# Fitting a minibinder to a pineapple autophagy-related protein

How can a small helical protein cover a hydrophobic patch while also satisfying the charged side chains and exposed strand edge around it? This site on an autophagy-related protein from Ananas comosus poses that problem to an 89-residue minibinder.

Target sequence: MRQMLPFKEEFTFEERLQESKDILAKYPDRVPVVVERFSRTDLPEMEKRKFLVPCDMTVGQFIHILRSRLHLPSGKALFIFIQDTLPQTASIMDSMYQQYKDEDGFLYMCYSSEKTFG

Starting binder: PSAFEEVRRQLRRVKKMFAKLLSPEQRRRLDRLLDEIEEVAREAERRGNEELLVKLYYAVLALMMVEPEEVVEEAEEVYREFKRLLESQ

The predicted pose of the binder on its target:
């Protein structure tokens, strides 16, 4: 069974841009986020990678939810990256979205079991 | 506010968030499931099970992240999981 293609490879820029615009118009209190597995991690792949995240959710709350979806055992490390940096867990998702959103209107995040990206 | 009150607040947010996004039938199903989830939370509070309440809080937060066509199914999974956890004392 093959892994999913990266979101940007599966959908054209125009498709992604139109979808993010539709999401923002329909859900003004949420931001569109794509979360993908780092290719060299030992963490499992999630069945779902696209999330509509409430603007006021903290990064820490989001990470906690992702741990649950990944069914990670206690003590297994999970790190979330935006553009190769680790956001602070107290940061608000809307702030991260406004600062780091892609030109296609999605915020891209990557997860790994290691603190170092690369 | 207590963990129970935070769960109740988030359940009300889910109801409002999806109110105009669902068909009348799906809205009724969601409202029923959210009421059942509140009852699980109320029983967890009655038993003093703060760990379960905190887990439920995050499960309810996660409901706010799904698309309308998924929310009823996701809410049913939350209800079944937490009902089972409550009863597995």
């Amino acid at each position: 069974m093959r892994q999913m293609l990266p979101f940007k490879e599966e959908f054209t820029f125009e498709e992604r841009l139109q979808e993010s615009k539709d999401i923002l118009a329909k859900y003004p209190d949420r931001v569109p986020v794509v979360v993908e597995r780092f290719s060299r991690t030992d963490l499992p792949e999630m069945e779902k990678r696209k999330f509509l995240v409430p603007c006021d959710m903290t990064v820490g709350q989001f990470i906690h939810i992702l741990r649950s979806r990944l069914h990670l055992p206690s003590g297994k490390a999970l790190f979330i990256f935006i553009q190769d940096t680790l956001p602070q867990t107290a940061s608000i998702m809307d702030s991260m979205y406004q600062q780091y959103k892609d030109e296609d209107g999605f915020l891209y995040m990557c997860y790994s079991s290691e603190k170092t990206f690369g | 506010p207590s963990a129970f009150e935070e769960v109740r607040r988030q359940l009300r947010r889910v109801k409002k968030m999806f109110a105009k996004l669902l068909s009348p039938e799906q809205r009724r199903r969601l409202d029923r499931l959210l009421d059942e989830i509140e009852e699980v939370a109320r029983e967890a509070e009655r038993r003093g099970n703060e760990e379960l309440l905190v887990k439920l809080y995050y499960a309810v937060l996660a409901l706010m992240m799904v698309e309308p066509e998924e929310v009823v199914e996701e809410a049913e999974e939350v209800y079944r999981e937490f009902k089972r956890l409550l009863e597995s004392q």

All structures and binding effects here are computed predictions, not laboratory measurements. Each mutant is built on and compared with the baseline, the best design so far. Residues belong to the binder unless marked as the target's.

## Helix 1 and the surface around target R30

F18 only grazes target R30, and L21 rests on target Y27. Would you expect F18Y+L21Y to help the binder engage the target?

Prediction: Yes, it should help. Y18 hydrogen-bonds to target R30, while Y21 lies against target K26 and Y27 and bonds to the K26 backbone. The added hydroxyls plausibly suit this polar rim, though their contributions cannot be separated here. This mutant becomes the baseline.

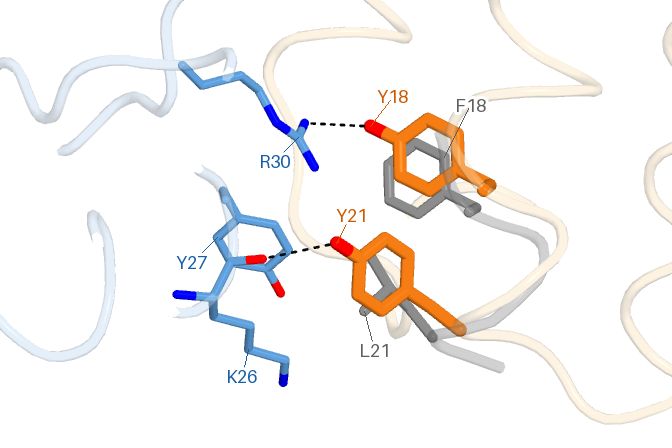
F18Y+L21Y beside target K26, Y27 and R30, with old side chains gray, new ones orange and target residues blue. Throughout, dashed lines are the polar contacts of just the one model drawn; only those that persist from model to model count as bonds in the text.

Y18 hydrogen-bonds to target R30, as does the backbone of M64, whose side chain meets target P54. Would Y18F+M64A bind less well than the baseline?

Prediction: Yes, far less well. F18 touches target R30 without the hydrogen bond, and A64 keeps its backbone bond but leaves target P54. Either loss could be responsible.

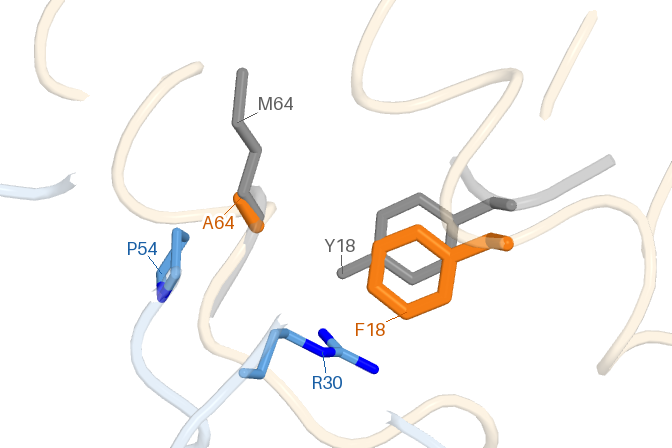
Y18F+M64A beside target R30 and P54.

## The target's strand edge and its flanks

E67, in a loop, brushes target Y27 and L52. Can you tell whether E67A improves or worsens binding?

Prediction: It worsens binding. A67 makes equally faint contact, and the backbone hydrogen bond between M65 and target L52 disappears. The effect may be indirect, since the contacts at position 67 do not explain it.

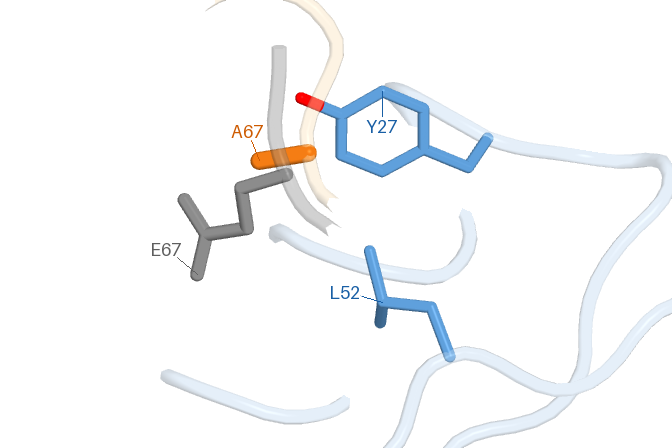
E67A near target Y27 and L52.

M65 nestles among target F51, L52, M57, F62 and I65, and E70 forms a salt bridge with target K48. Does M65V+E70D weaken or strengthen the association?

Prediction: It does neither, so the baseline stays. V65 keeps similar packing and the backbone bond to target L52, and D70 keeps the salt bridge. Preserving the chemistry seems sufficient, despite shifting contacts elsewhere.

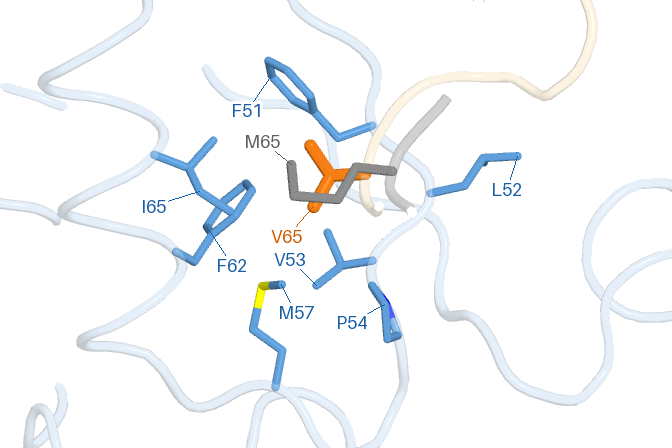
M65V among target F51, L52, V53, P54, M57, F62 and I65.

Y21 bonds to the target K26 backbone, Y57 bonds to target Q61, and E70 pairs with target K48. How does predicted affinity change with Y21N+Y57V+E70G?

Prediction: It falls sharply. N21 scarcely reaches the target, V57 and G70 make no lasting contact, and M65 loses its bond to target L52. Shortening three side chains probably removes too much interface at once.

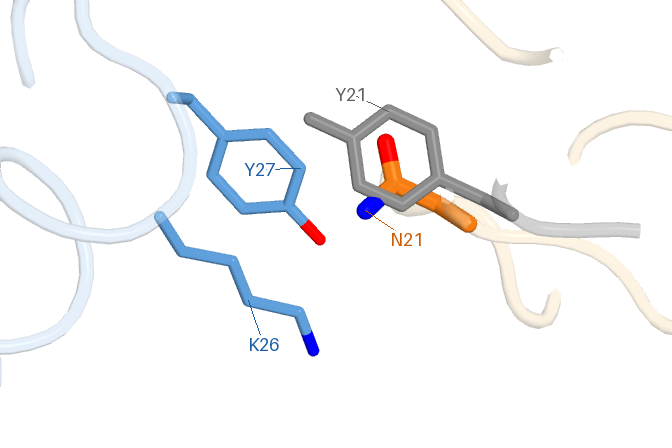
Y21N beside target K26 and Y27.

M17 skims target D29 and R30, Y18 bonds to that arginine, and M65 occupies the hydrophobic patch. In terms of binding, is M17E+Y18V+M65Y an improvement or a regression?

Prediction: A large regression. The binder cannot be placed reliably, so there are no new contacts to interpret. Tyrosine might crowd the patch, but either helix 1 mutation could also be responsible.

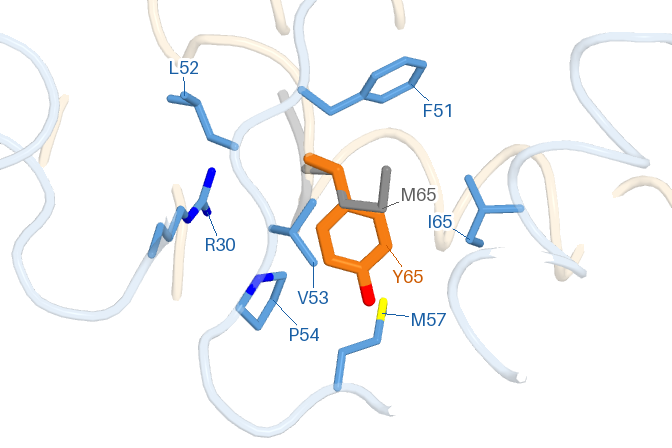
M65Y with target R30, F51, L52, V53, P54, M57 and I65.

## Helix 3 and the hydrophobic patch

V54 has no stable partner on the target, while Y58 leans on target Q61 and H64. Would you expect V54F+Y58V to help engagement?

Prediction: No, engagement seems unaffected, and the pair is not kept. F54 reaches target H64, V58 meets target H64 and I65, and L61 gains packing, but M65 loses its bond to target L52. Gains and losses may cancel.

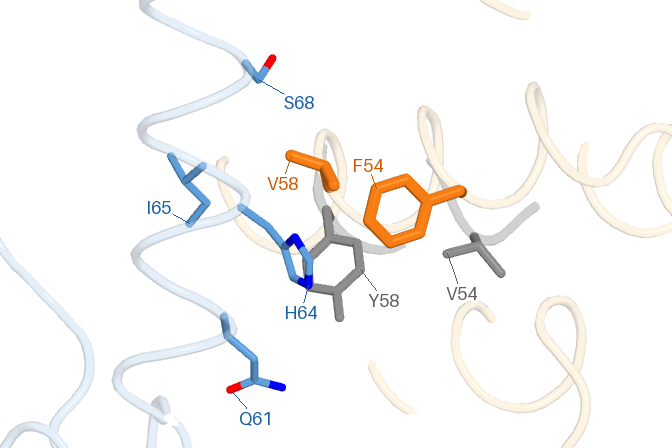
V54F+Y58V facing target Q61, H64, I65 and S68.

M64 covers target P54 and bonds through its backbone to target R30. Would M64D bind less well than the baseline?

Prediction: Yes, much less well. D64 retains both contacts, though M65 no longer packs against target L52. The likely cost is chemical: a carboxylate pressed against a nonpolar proline ring gives up favorable interactions with water.

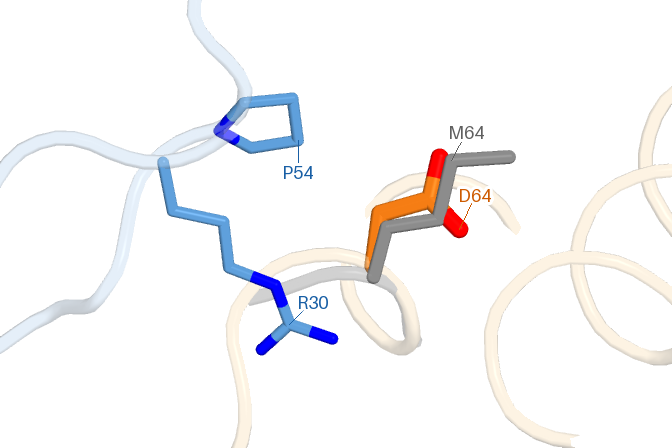
M64D next to target R30 and P54.

A62 touches target I65, M64 sits against target P54, and E70 pairs with target K48. Does A62R+M64F+E70A improve or worsen binding?

Prediction: It worsens binding greatly. R62 and F64 keep the same partners, but the salt bridge vanishes, as does the bond from M65 to target L52. Added bulk, the lost charge pair or both could explain the drop.

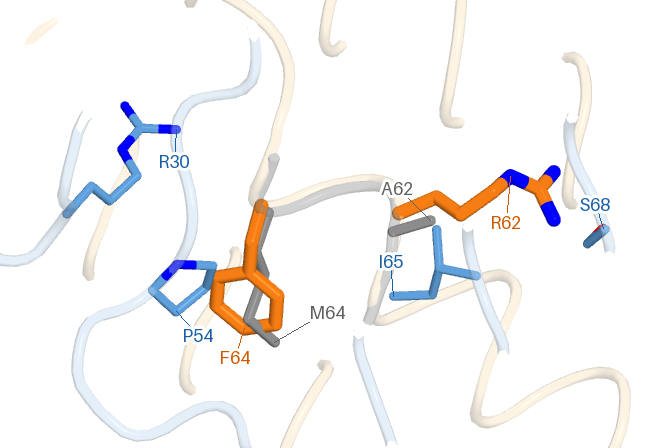
A62R+M64F with target R30, P54, I65 and S68.

## Helices 3 and 4

P68, in helix 4, rests against target Y27. Does P68A weaken or strengthen the association?

Prediction: It strengthens it. The A68 backbone hydrogen-bonds to target Y27, and E67 now packs against that ring. Removing proline frees a backbone NH and relaxes the local geometry, which may let this segment settle against the target. P68A joins the baseline.

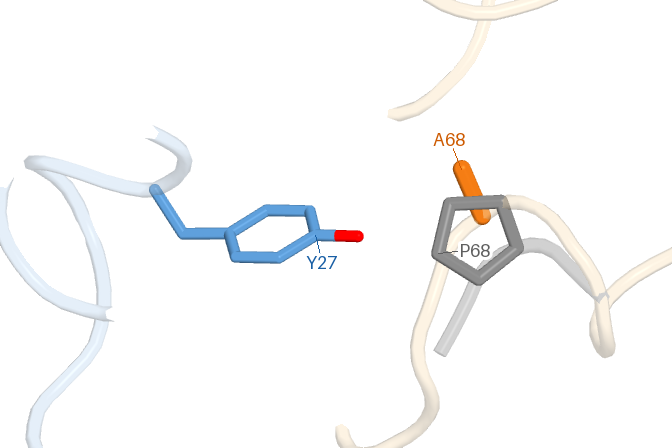
P68A beside target Y27.

In this baseline, V54 still lacks a steady partner, Y58 touches target Q61, H64 and I65, and M65 fills the hydrophobic patch. What happens to predicted affinity with V54F+Y58V+M65V?

Prediction: It rises, and all three mutations are carried forward. F54 and V58 meet target H64, while V65 contacts target F51, V53, M57 and I65 and keeps the strand-edge bond. L61 gains packing with target I65, and E67 bonds to target Y27. These mutations appear above in neutral mutants, so their benefit may depend on combining them or on having A68.

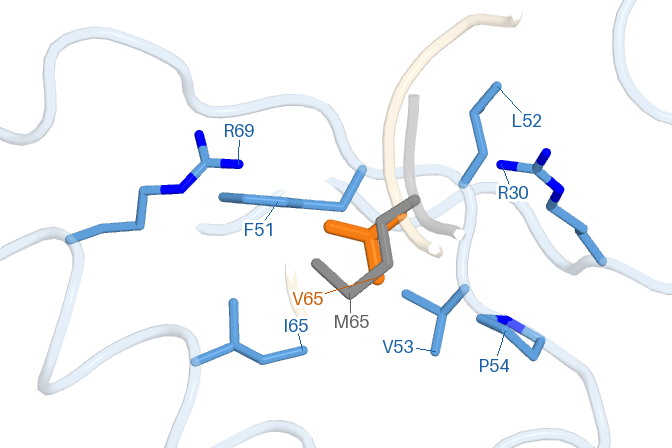
M65V amid target R30, F51, L52, V53, P54, I65 and R69.

## The polar rim

Y18 hydrogen-bonds to target R30, Y21 to the target K26 backbone, and the A68 backbone to target Y27. For binding, is Y18W+Y21K+A68G an improvement or a regression?

Prediction: A regression. K21 preserves its bond, but W18 offers only packing and G68 hardly meets target Y27. E67 also loses its bond to that tyrosine, and E69 its salt bridge with target K26. The missing hydroxyl at position 18 and glycine's flexibility are both plausible causes.

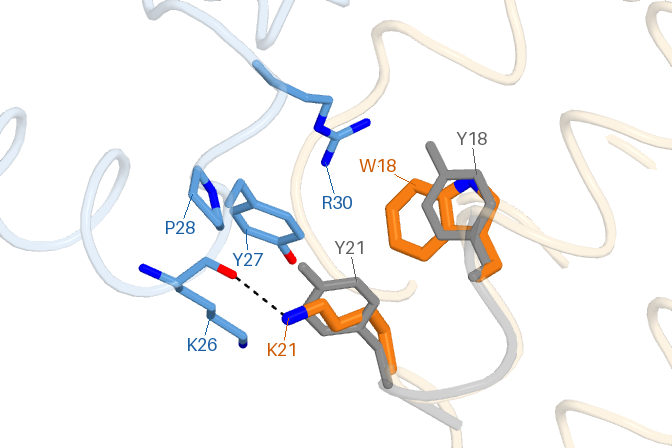
Y18W+Y21K near target K26, Y27, P28 and R30.

R13 forms a salt bridge with target D56, and Y57 bonds to target Q61. Would you expect R13K+Y57Q to help engagement?

Prediction: No, engagement looks unchanged, and the baseline stays. K13 keeps the bridge, suggesting that either positive side chain serves. Q57 loses steady contact, perhaps offset by new packing between M64 and target M57.

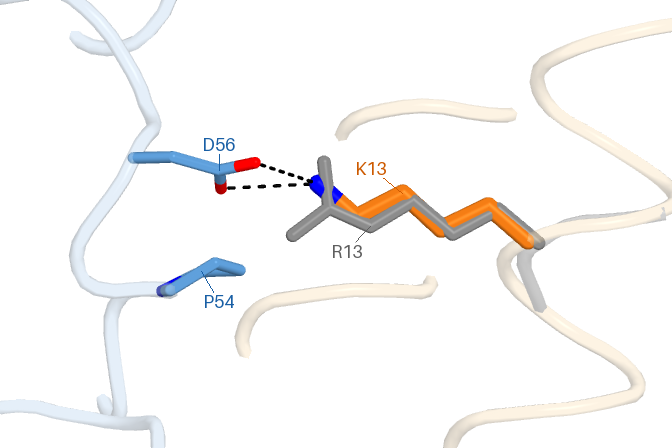
R13K near target P54 and D56.

## The center of the interface and its borders

M17 lightly touches target R30 and P54, L61 lies against target M57, Q61 and I65, and the V66 backbone bonds to target R30. Would M17A+L61Q+V66R bind less well than the baseline?

Prediction: Yes, less well. A17 stays marginal, and the binder's new glutamine makes only glancing contact. R66 trades the bond to target R30 for contacts with target K48, K50 and F51, but approaches the positive target R69. Lost nonpolar packing and charge repulsion may outweigh the gains.

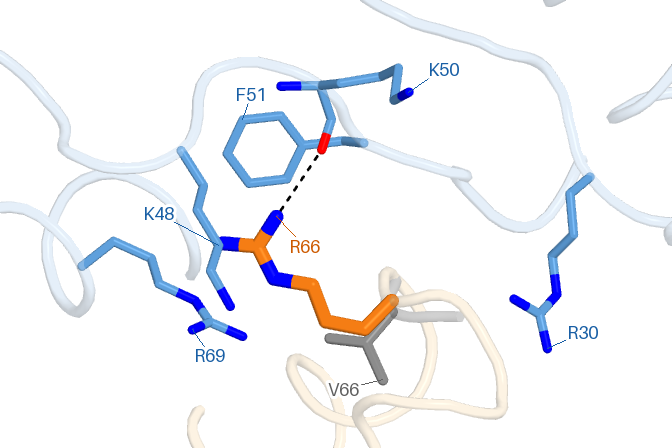
V66R among target R30, K48, K50, F51 and R69.

F54 sits against target H64. Can you tell whether F54R improves or worsens binding?

Prediction: Neither; it looks neutral, and F54 is retained. R54 has no persistent contact with the target, which suggests that the ring's packing contributes little in this baseline.

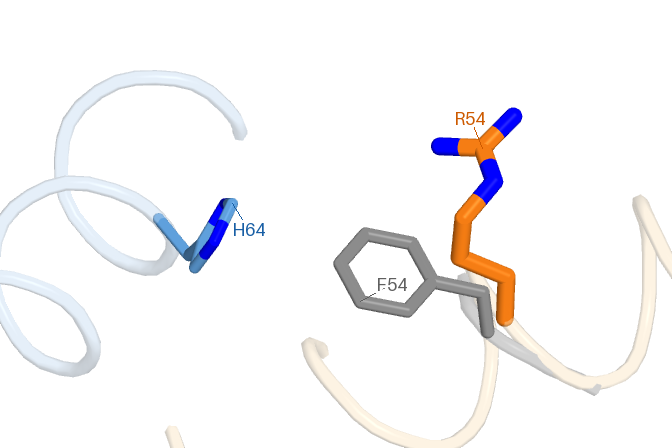
F54R beside target H64.

L61 contacts target M57, Q61 and I65, while the backbones of V66 and A68 bond to target R30 and Y27, respectively. Does L61R+V66A+A68E weaken or strengthen the association?

Prediction: It weakens it severely. Yet R61 bonds to target Q61, A66 keeps its backbone bond, and E68 bonds to target Y27 and pairs with target K26. E67 gains salt bridges too. These probably cannot repay the cost of replacing a packed leucine with a charge, although that mutation is not isolated and F54, Y57 and E67 also lose contacts.

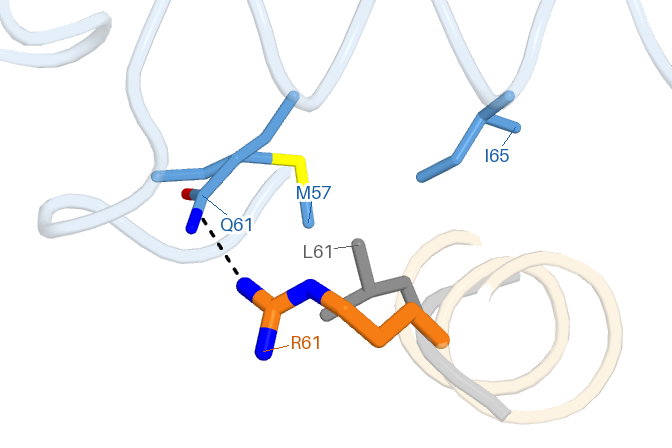
L61R facing target M57, Q61 and I65.

Y21 lies against target K26 and Y27 and bonds to that lysine's backbone. How does predicted affinity respond to Y21L?

Prediction: It holds steady, so Y21 stays. L21 keeps the packing without the hydrogen bond, which therefore seems dispensable. This hints that F18Y supplies the gain in F18Y+L21Y, though the surrounding sequence now differs.

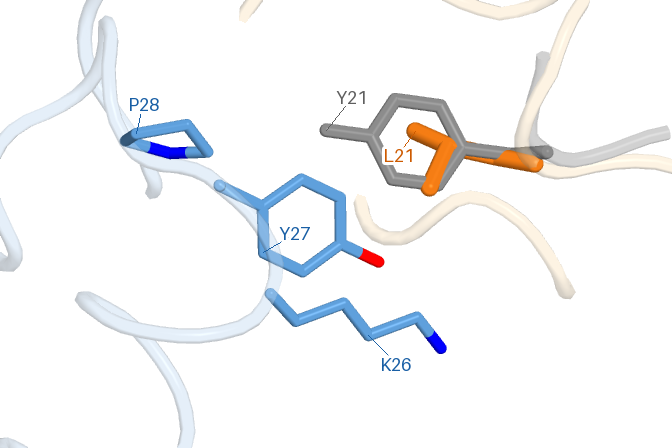
Y21L alongside target K26, Y27 and P28.

## The interface as a whole

The best design carries F18Y+L21Y+V54F+Y58V+M65V+P68A. It is predicted to bind far better than the starting binder, with a confidently modelled interface.

Final binder: PSAFEEVRRQLRRVKKMYAKYLSPEQRRRLDRLLDEIEEVAREAERRGNEELLFKLYVAVLALMVVEAEEVVEEAEEVYREFKRLLESQ

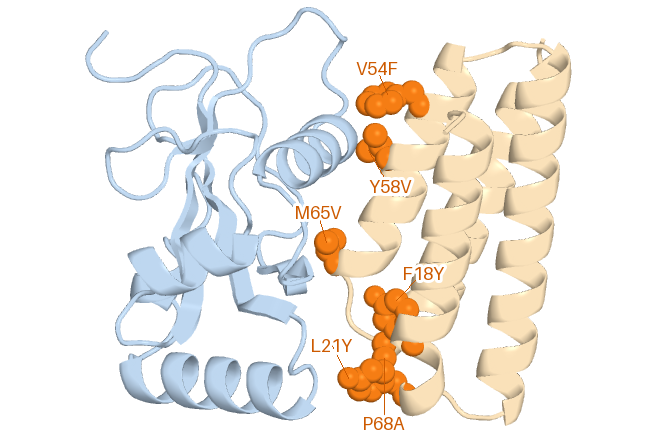
The final complex, with the target pale blue, the binder pale orange and side chains that differ from the start as orange spheres.

The predictions favor a nonpolar center: leucine at 61 against target M57 and I65, methionine at 64 over target P54, and valine or methionine at 65 beside target F51. Backbone hydrogen bonds frame this center, from positions 64 and 66 to target R30 and from 65 to target L52.

Around it, they favor alanine over proline at 68, next to target Y27, and probably tyrosine at 18 for bonding to target R30. Position 21 accepts tyrosine or leucine. Salt bridges appear to tolerate swaps that keep the charge, with arginine or lysine at 13 facing target D56, and glutamate or aspartate at 70 facing target K48. Positions 54 and 57 seem more forgiving.

The clearest things to avoid are aspartate at 64 and alanine at 67, each predicted to weaken binding alone. Combined mutants also caution, less directly, against polar residues at 61, tyrosine at 65, glycine at 68 and removing the acid at 70. In these predictions, extra polar contacts do not rescue a mutant that gives up central hydrophobic packing.